# Fitting a minibinder to β-N-acetylhexosaminidase

The surface covered by this binder was mostly helical, with lysines scattered around aromatic and aliphatic side chains. It belonged to β-N-acetylhexosaminidase from Alphaproteobacteria, and the sequence used may be a single domain of that enzyme. All structures and outcomes here came from prediction, not from measurement.

Target sequence: MNNYAIVIGIKGVLLKESEKDYLIKFKPIGVILFKRNISNKTQVIALIKDIKTILGSNSIIMVDQEGGKVSRLNEKIWPNYPPANYFGKIALKDLKTAKKETFNNYYSIGKELYKLGFSYNCAPVLDLSIKNSNNVIGSRSFSSNPKIVRLLGYEACKGLIKAKIKPVIKHIPGHGRSKDDSHKKLPEINLSFSELKDDFFPFKKLNNIHSAMTAHIKYKKLDNYNSATHSKIIIGEIIRNKLGFKGILFSDDICMKALKGSYFARAKKAINAGCDIILHCQPNLKYIIKSTLGAGKISKELEKKLIK

Starting minibinder, 76 residues: MSEEEKEEKLLEELLKDLEEEFQAIVEKFPDSLAALKMIKSLIEEDIEAVENKKIRKELKKFFKKMMKKNKKFKGF

A model of the two together, with the target as the first chain:
């Protein structure tokens, strides 16, 4: 494969000519779509076909369809899929029912995504819901109980997989405990490895789950300098070794305003730290080209993972 | 670590990043005047985004040296 190790965002509901030129010249491994790209079923099917005509039928076509507040499919046209915490609340009373309903919900999401032409869904969230945490996770988490998060998260993955959609678990190794409400600074966690055991547990050694997305979080006692996305220590020692994740590792969106450095440097450093594929969500082609060059071509190791 | 040591480490890192970016862009784009102007603009934006004025000056000097070494940029 001769693709660049990057998934990029696009501007609108149609490919612009400049975007077509970029896709032809650089051949990124995929494209991610947002609400701005999705007007109706017929339109998004046509958009995805246009992308696949340039990149090939095996290209990654990605979306964030979690349900609840993170939903790219317009609720006026598509079903209103519940947030993850809806299922976590059921699990407090009846775990068997919660597992069945979680599977069915994500199977339904996956069937719709597959019909539209998507191949990857950035779900489920495996972050814990932490009391007094001031971050963006909230209702996107199944539960504060790590065993419930793991069990329901696995059912969500199975539902997507049955629908032929590859789940991307997030945000490894755990976002739920961060204290984040700042647009100017990376969220931080100042806890040891042993104090984070519960946060790590949902991500640990999941069978048949081959994609994850990193957290843009600085785990100060594990790496005082880099977020997980840019940390050889966290990716190598924690994610790959201790958690046993062997699959495809996506960066979270490198366009995040709190990140420093040029887009070339952000992308290259994430690859050097052990991310397999860079995510660049903002549709500015000038910056996308910088990130694409920084990400470089897909590795032989990544090529093997993509074939499976 | 002192402020001077932090600045020196940051400069070293940014010089390495700049060199790698320049080489990657030059390799991917043709030798046309339009491509050379685009390459120059892309890299100058990254340099101008650096807040530290002394580091920014050093990056500009380094970039000019890289362009002089590359015959394709004789009219920059």
């Amino acid at each position: 494969m001769n693709n660049y190790a990057i998934v990029i965002g696009i501007k609108g509901v149609l490919l612009k000519e400049s975007e077509k030129d970029y896709l032809i010249k650089f051949k990124p491994i995929g494209v991610i779509l947002f609400k701005r790209n999705i007007s109706n079923k017929t339109q998004v099917i046509a958009l995805i076909k246009d992308i696949k005509t340039i990149l090939g039928s095996n290209s990654i076509i990605m979306v964030d369809q979690e349900g609840g507040k993170v939903s790219r499919l317009n609720e006026k046209i598509w079903p209103n899929y519940p947030p993850a915490n809806y299922f976590g609340k059921i699990a407090l009373k009846d775990l068997k029912t919660a597992k069945k309903e979680t599977f069915n919900n994500y199977y339904s999401i996956g069937k719709e995504l597959y019909k539209l032409g998507f191949s990857y869904n950035c779900a489920p969230v495996l972050d814990l819901s932490i009391k007094n945490s001031n971050n963006v996770i909230g209702s996107r988490s199944f539960s504060s109980n790590p065993k419930i998060v793991r069990l329901l998260g696995y059912e969500a993955c199975k539902g997507l997989i049955k629908a032929k959609i590859k789940p991307v678990i997030k945000h490894i190794p755990g976002h739920g405990r961060s204290k984040d409400d700042s647009h100017k600074k990376l969220p931080e966690i100042n806890l040891s490895f042993s104090e984070l055991k519960d946060d790590f547990f949902p991500f640990k050694k999941l069978n048949n789950i081959h994609s994850a997305m990193t957290a843009h979080i600085k785990y100060k006692k594990l790496d005082n300098y880099n977020s997980a996305t840019h940390s050889k220590i966290i990716i190598g020692e924690i994610i790959r070794n201790k958690l046993g994740f062997k699959g495809i590792l996506f960066s979270d969106d490198i366009c995040m305003k709190a990140l420093k450095g040029s887009y070339f440097a952000r992308a290259k450093k994430a690859i050097n730290a052990g991310c397999d594929i860079i995510l660049h969500c903002q549709p500015n082609l000038k910056y996308i080209i910088k990130s694409t060059l920084g990400a470089g071509k897909i590795s032989k190791e990544l090529e093997k993972k993509l074939i499976k | 670590m002192s402020e001077e040591e932090k600045e020196e480490k940051l400069l070293e890192e940014l010089l390495k990043d700049l060199e790698e970016e320049f080489q990657a862009i030059v390799e991917k784009f043709p030798d046309s005047l339009a491509a050379l102007k685009m390459i120059k603009s892309l890299i100058e934006e990254d340099i101008e985004a650096v807040e530290n004025k002394k580091i920014r000056k050093e990056l500009k000097k380094f970039f000019k040296k890289m362009m002089k070494k590359n015959k394709k940029f004789k009219g920059f």

Each round mutated the parent, meaning the best design so far, and was judged against it. Mutations always refer to the binder, and the target's residues are identified as such.

## Helix 1 and the target's aromatic residues

Round 1 introduced E20→Y + I25→W in helix 1. Binder E20 had rested against target F264 and K268, and binder I25 against target L293. The variant was far less likely to bind, by the model, and was discarded. It could not be placed reliably on the target. The bulky rings may not have fitted, although neither could be blamed individually.

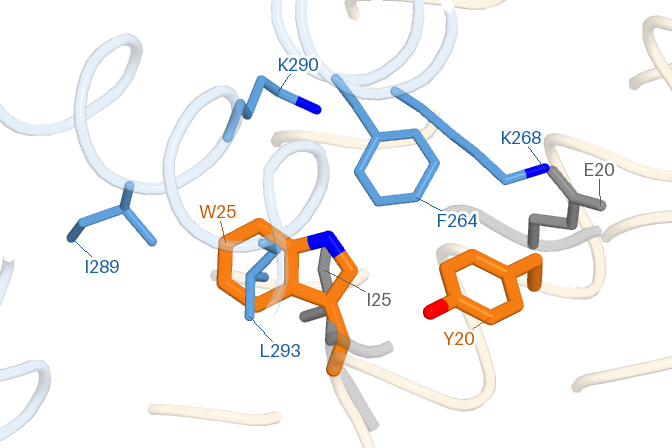
E20→Y + I25→W, with old side chains in gray, new ones in orange, and target F264, K268, I289, K290 and L293 in blue. Dashes in these pictures mark polar contacts in a single prediction; the text goes by what most predictions agree on, which may be fewer bonds.

Round 2 tried E8→K + K28→S, also in helix 1. Binder E8 had made no lasting contact, while K28 lay against target K25, F26 and L293. This design was predicted to bind more tightly and became the parent. Binder K8 stayed out of the interface, but S28 hydrogen-bonded to target Y4 and made a backbone hydrogen bond with target K25. Binder E21 gained a salt bridge to target K290 as binder E45 lost its own, and binder M38 met target I289. Removing a long, positive side chain beside a target lysine plausibly improved the fit, though a contribution from E8→K could not be excluded.

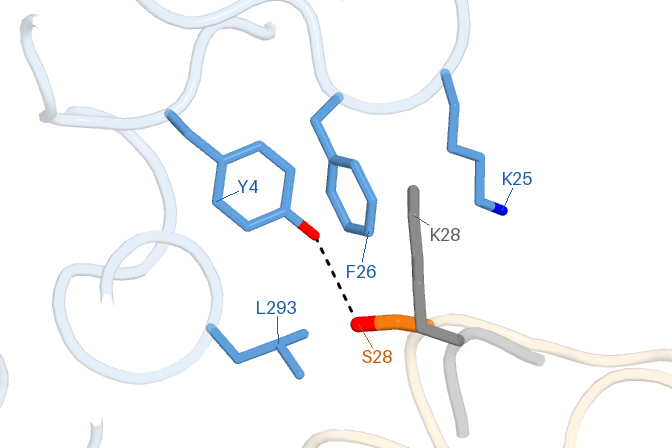
K28→S beside target Y4, K25, F26 and L293.

Round 3 combined D17→K + S28→P in the same helix. Binder D17 had grazed target F264 and A265, and binder S28 had hydrogen-bonded to target Y4 and K25. Predicted binding was much weaker, so the parent stood. The binder sat differently, with K17 finding no steady partner and P28 only brushing target F264. Proline lacks both a hydroxyl and a backbone NH and may have distorted the helix, while lysine added positive charge near a lysine-rich surface.

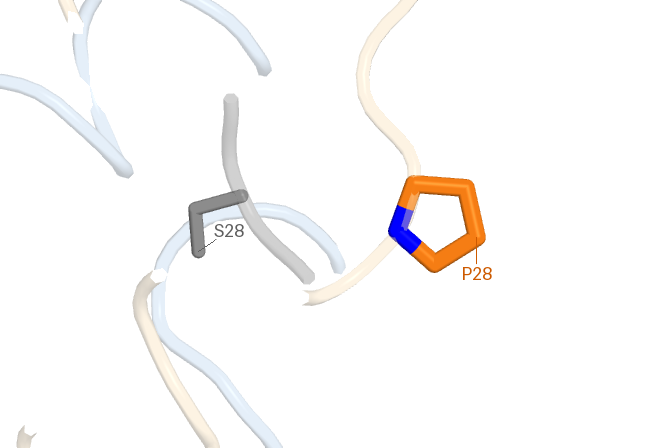
S28→P, with the parent overlaid on the variant's pose and no target residue near enough to draw.

## Helix 2 and the target's K286 and K290

Round 4 paired E21→D + L42→E. Binder E21, in helix 1, had touched target F264 and formed a salt bridge with target K290. Binder L42, in helix 2, had leaned on target K286 and K290, with a backbone hydrogen bond to the latter. The model rated binding far less likely, and both mutations were dropped. In an altered pose, binder D21 paired with target K286 and K290, while binder E42 contacted target N284 and hydrogen-bonded to the backbone of target L285 and K286. These polar contacts apparently could not replace leucine's fit against the hydrocarbon stems of the lysines.

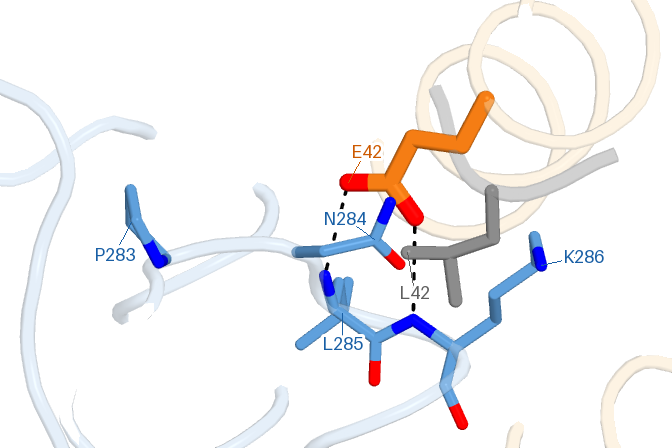
L42→E near target P283, N284, L285 and K286, with the parent overlaid on the variant's pose.

Round 5 made L42→W + D46→Q in helix 2, replacing that same leucine and an aspartate that had formed a salt bridge with target K290. This variant was also much less likely to bind, by the model, and was set aside. No dependable pose emerged. Tryptophan may have crowded the lysines, and neutral glutamine could not supply a salt bridge.

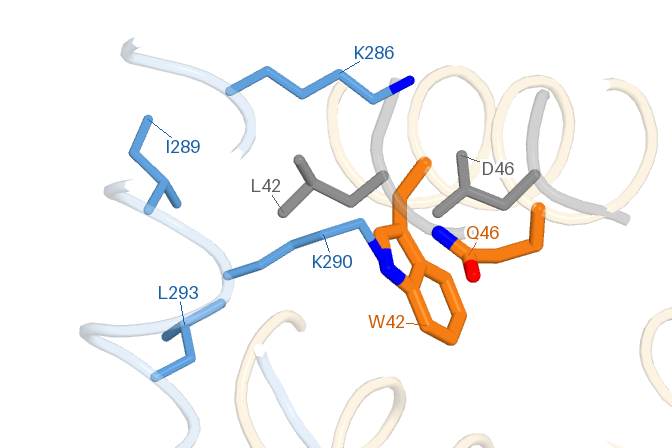
L42→W + D46→Q laid onto the parent's pose, with target K286, I289, K290 and L293.

## The binder's loop and the surface from target F264 to I289

Round 6 tested E20→K + F29→Y. Binder E20 had contacted target F264 and K268, and binder F29, in the loop after helix 1, had nestled against target K25 and F26. The design was predicted to bind far more weakly and was not kept. Binder K20 retained the same neighbors, while Y29 lay against target I289 instead. Repulsion from target K268 and the loss of the loop's earlier contacts were both plausible causes.

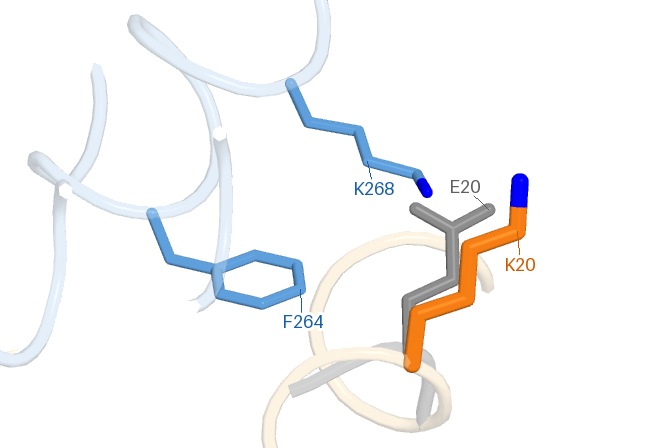
E20→K beside target F264 and K268.

Round 7 introduced I25→T + F29→W. Binder I25 had only skimmed target L293 in this parent, whereas binder F29 sat against target K25 and F26. By the model, binding became far less likely, and the parent was retained. The variant's placement was too uncertain to assign contacts. Tryptophan may have been too large for the loop site, and threonine may have destabilized helix 1.

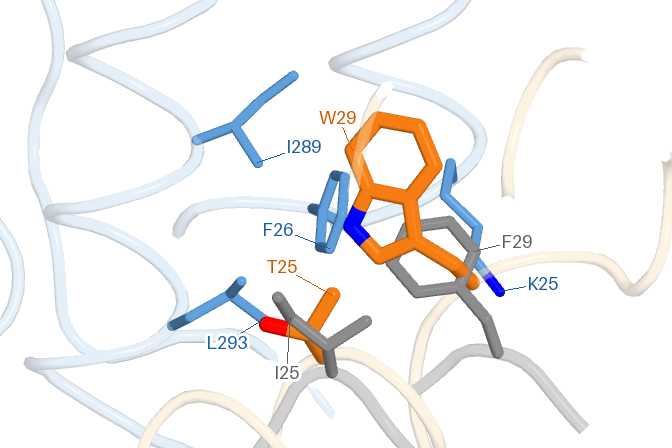
I25→T + F29→W with target K25, F26, I289 and L293.

Round 8 brought E20→R + M38→H. Binder E20 had lain along target F264 and K268, and binder M38, in helix 2, against target I289. The model judged this pair much less likely to bind, and it was abandoned. Again there was no trustworthy pose. Arginine, like lysine, would have put positive charge beside target K268, although the more polar histidine might also have mattered.

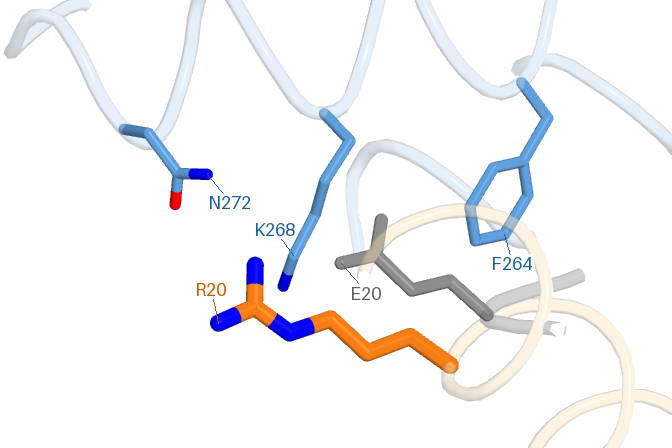
E20→R with target F264, K268 and N272.

Round 9 tried E20→D + I39→M. Binder E20 had the same partners as before, and I39, in helix 2, had no consistent one. The variant was predicted to bind more tightly, and both mutations were carried forward. Binder D20 stayed against target F264 and formed a salt bridge with target K268, while binder M39 reached target I289 and K290. Binder S28 and F29 added contacts with target F26 and I289, respectively, though helix 2 gave up some others. The shorter acid probably positioned its charge better, and flexible methionine offered more reach, but their effects were not separated.

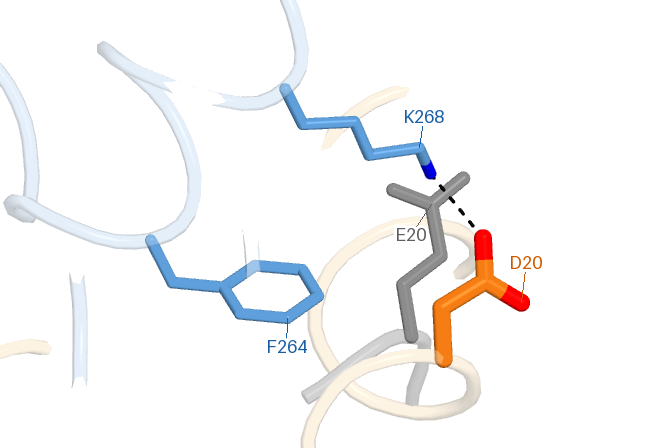
E20→D beside target F264 and K268.

## The rim of the interface and its neighboring contacts

Round 10 combined I43→V + M67→L. Binder I43, in helix 2, had lightly brushed target K290, and binder M67, in helix 3, had no stable target contact. The design was more likely to bind, by the model, and became the parent. Binder V43 still only brushed that lysine, and L67 remained outside the interface. The contacts did not explain the gain.

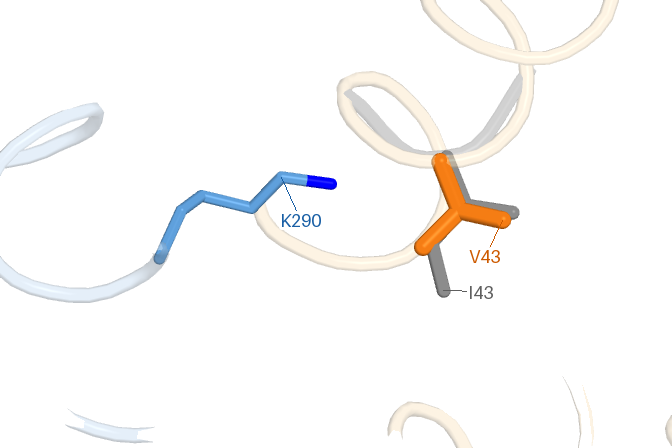
I43→V near target K290.

Round 11 made E13→Q + M39→V. Binder E13, in helix 1, had scarcely reached target K269, while binder M39 rested on target I289 and K290. The variant was predicted to bind much more weakly and was discarded. Binder Q13 remained marginal, V39 had no steady contact, and E21 lost its salt bridge to target K290. Valine, branched near the backbone like the original isoleucine, probably lacked methionine's reach, though removing a negative charge may have contributed.

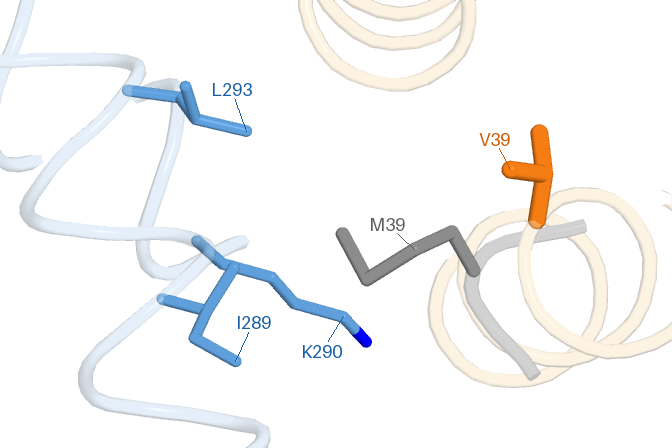
M39→V with target I289, K290 and L293.

Round 12 tested D17→M + L42→F. In this parent, binder D17 formed a salt bridge with target K268, and binder L42 lay against target K286 and K290. Predicted binding was weaker, leaving the parent in place. Binder M17 spread over target A265, K268 and K269, and binder F42 kept leucine's partners. However, the salt bridges from binder positions 17 and 21 were gone. The added packing and a bridge from binder E45 to target K286 seemingly did not compensate.

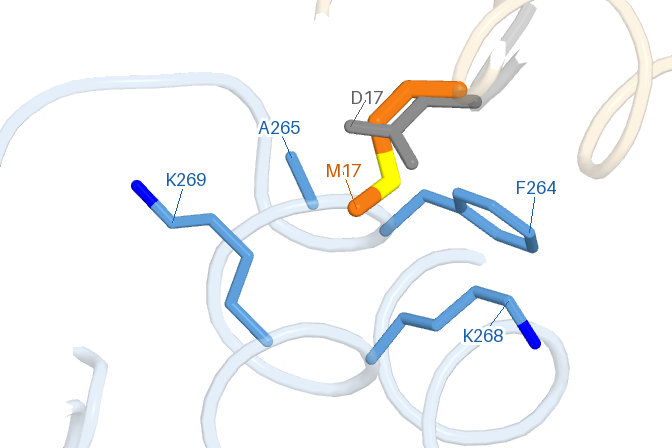
D17→M among target F264, A265, K268 and K269.

Round 13 introduced E13→W + K16→R in helix 1, where the old residues had made glancing contact with target K269 and K268, respectively. The model found binding less likely, and neither mutation was kept. Binder W13 found no lasting partner, and R16 stayed peripheral. The contacts revealed little, although losing an acid near the target's lysines may have been costly.

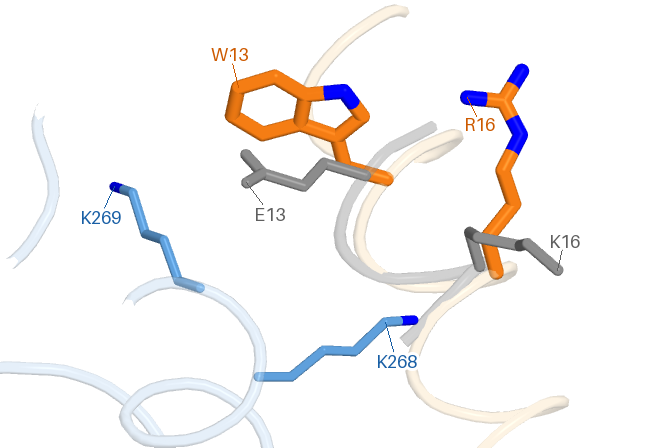
E13→W + K16→R near target K268 and K269.

Round 14 paired A24→M + M38→E. Binder A24, in helix 1, had sat against target L293, and binder M38 had just grazed target K286. This design was predicted to bind more weakly, so the parent remained. Binder M24 touched both target F264 and L293, while binder E38 still hardly reached target K286. The extra packing left the decline unexplained.

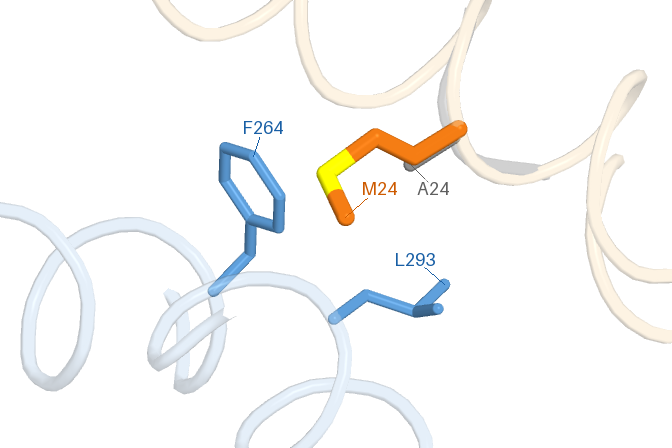
A24→M beside target F264 and L293.

## The whole interface

The best design came from round 10 and carried E8→K + E20→D + K28→S + I39→M + I43→V + M67→L. It was predicted to bind far more tightly than the starting design, with a confidently modelled interface.

Final sequence: MSEEEKEKKLLEELLKDLEDEFQAIVESFPDSLAALKMMKSLVEEDIEAVENKKIRKELKKFFKKMLKKNKKFKGF

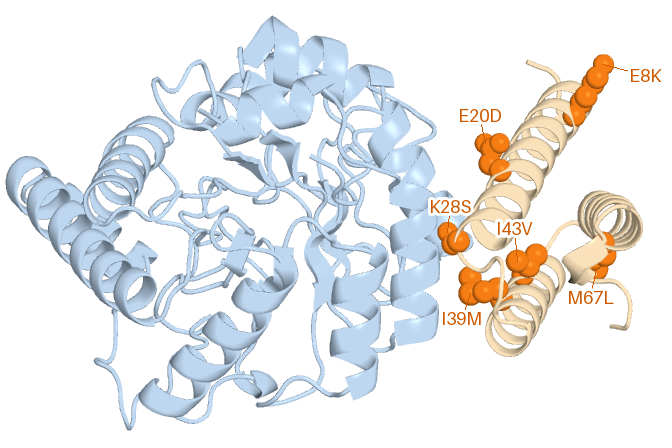
The final complex, with the target in pale blue, the binder in pale orange, and side chains that differ from the start as orange spheres.

The predictions favored acids facing the target's lysines: binder D17 and D20 at target K268, and binder E21 and D46 at target K290. Binder D20 and E21 also lay against target F264. Nonpolar side chains completed the fit, with binder A24 on target L293, the long binder M39 on target I289 and K290, and binder L42 on target K286 and K290. Beside target K25 and F26, the model preferred a small serine at binder position 28, followed by phenylalanine.

Because mutations came in pairs, the lessons on what to avoid remained inferences. The predictions disfavored binders with positive charge at 17 or 20, tyrosine at 20, proline at 28, larger rings at 29, a short branched residue at 39, or an acid or aromatic at 42. Variants that removed the charge at binder position 13 or 46, or replaced binder E21, A24, I25 or M38, also fared worse.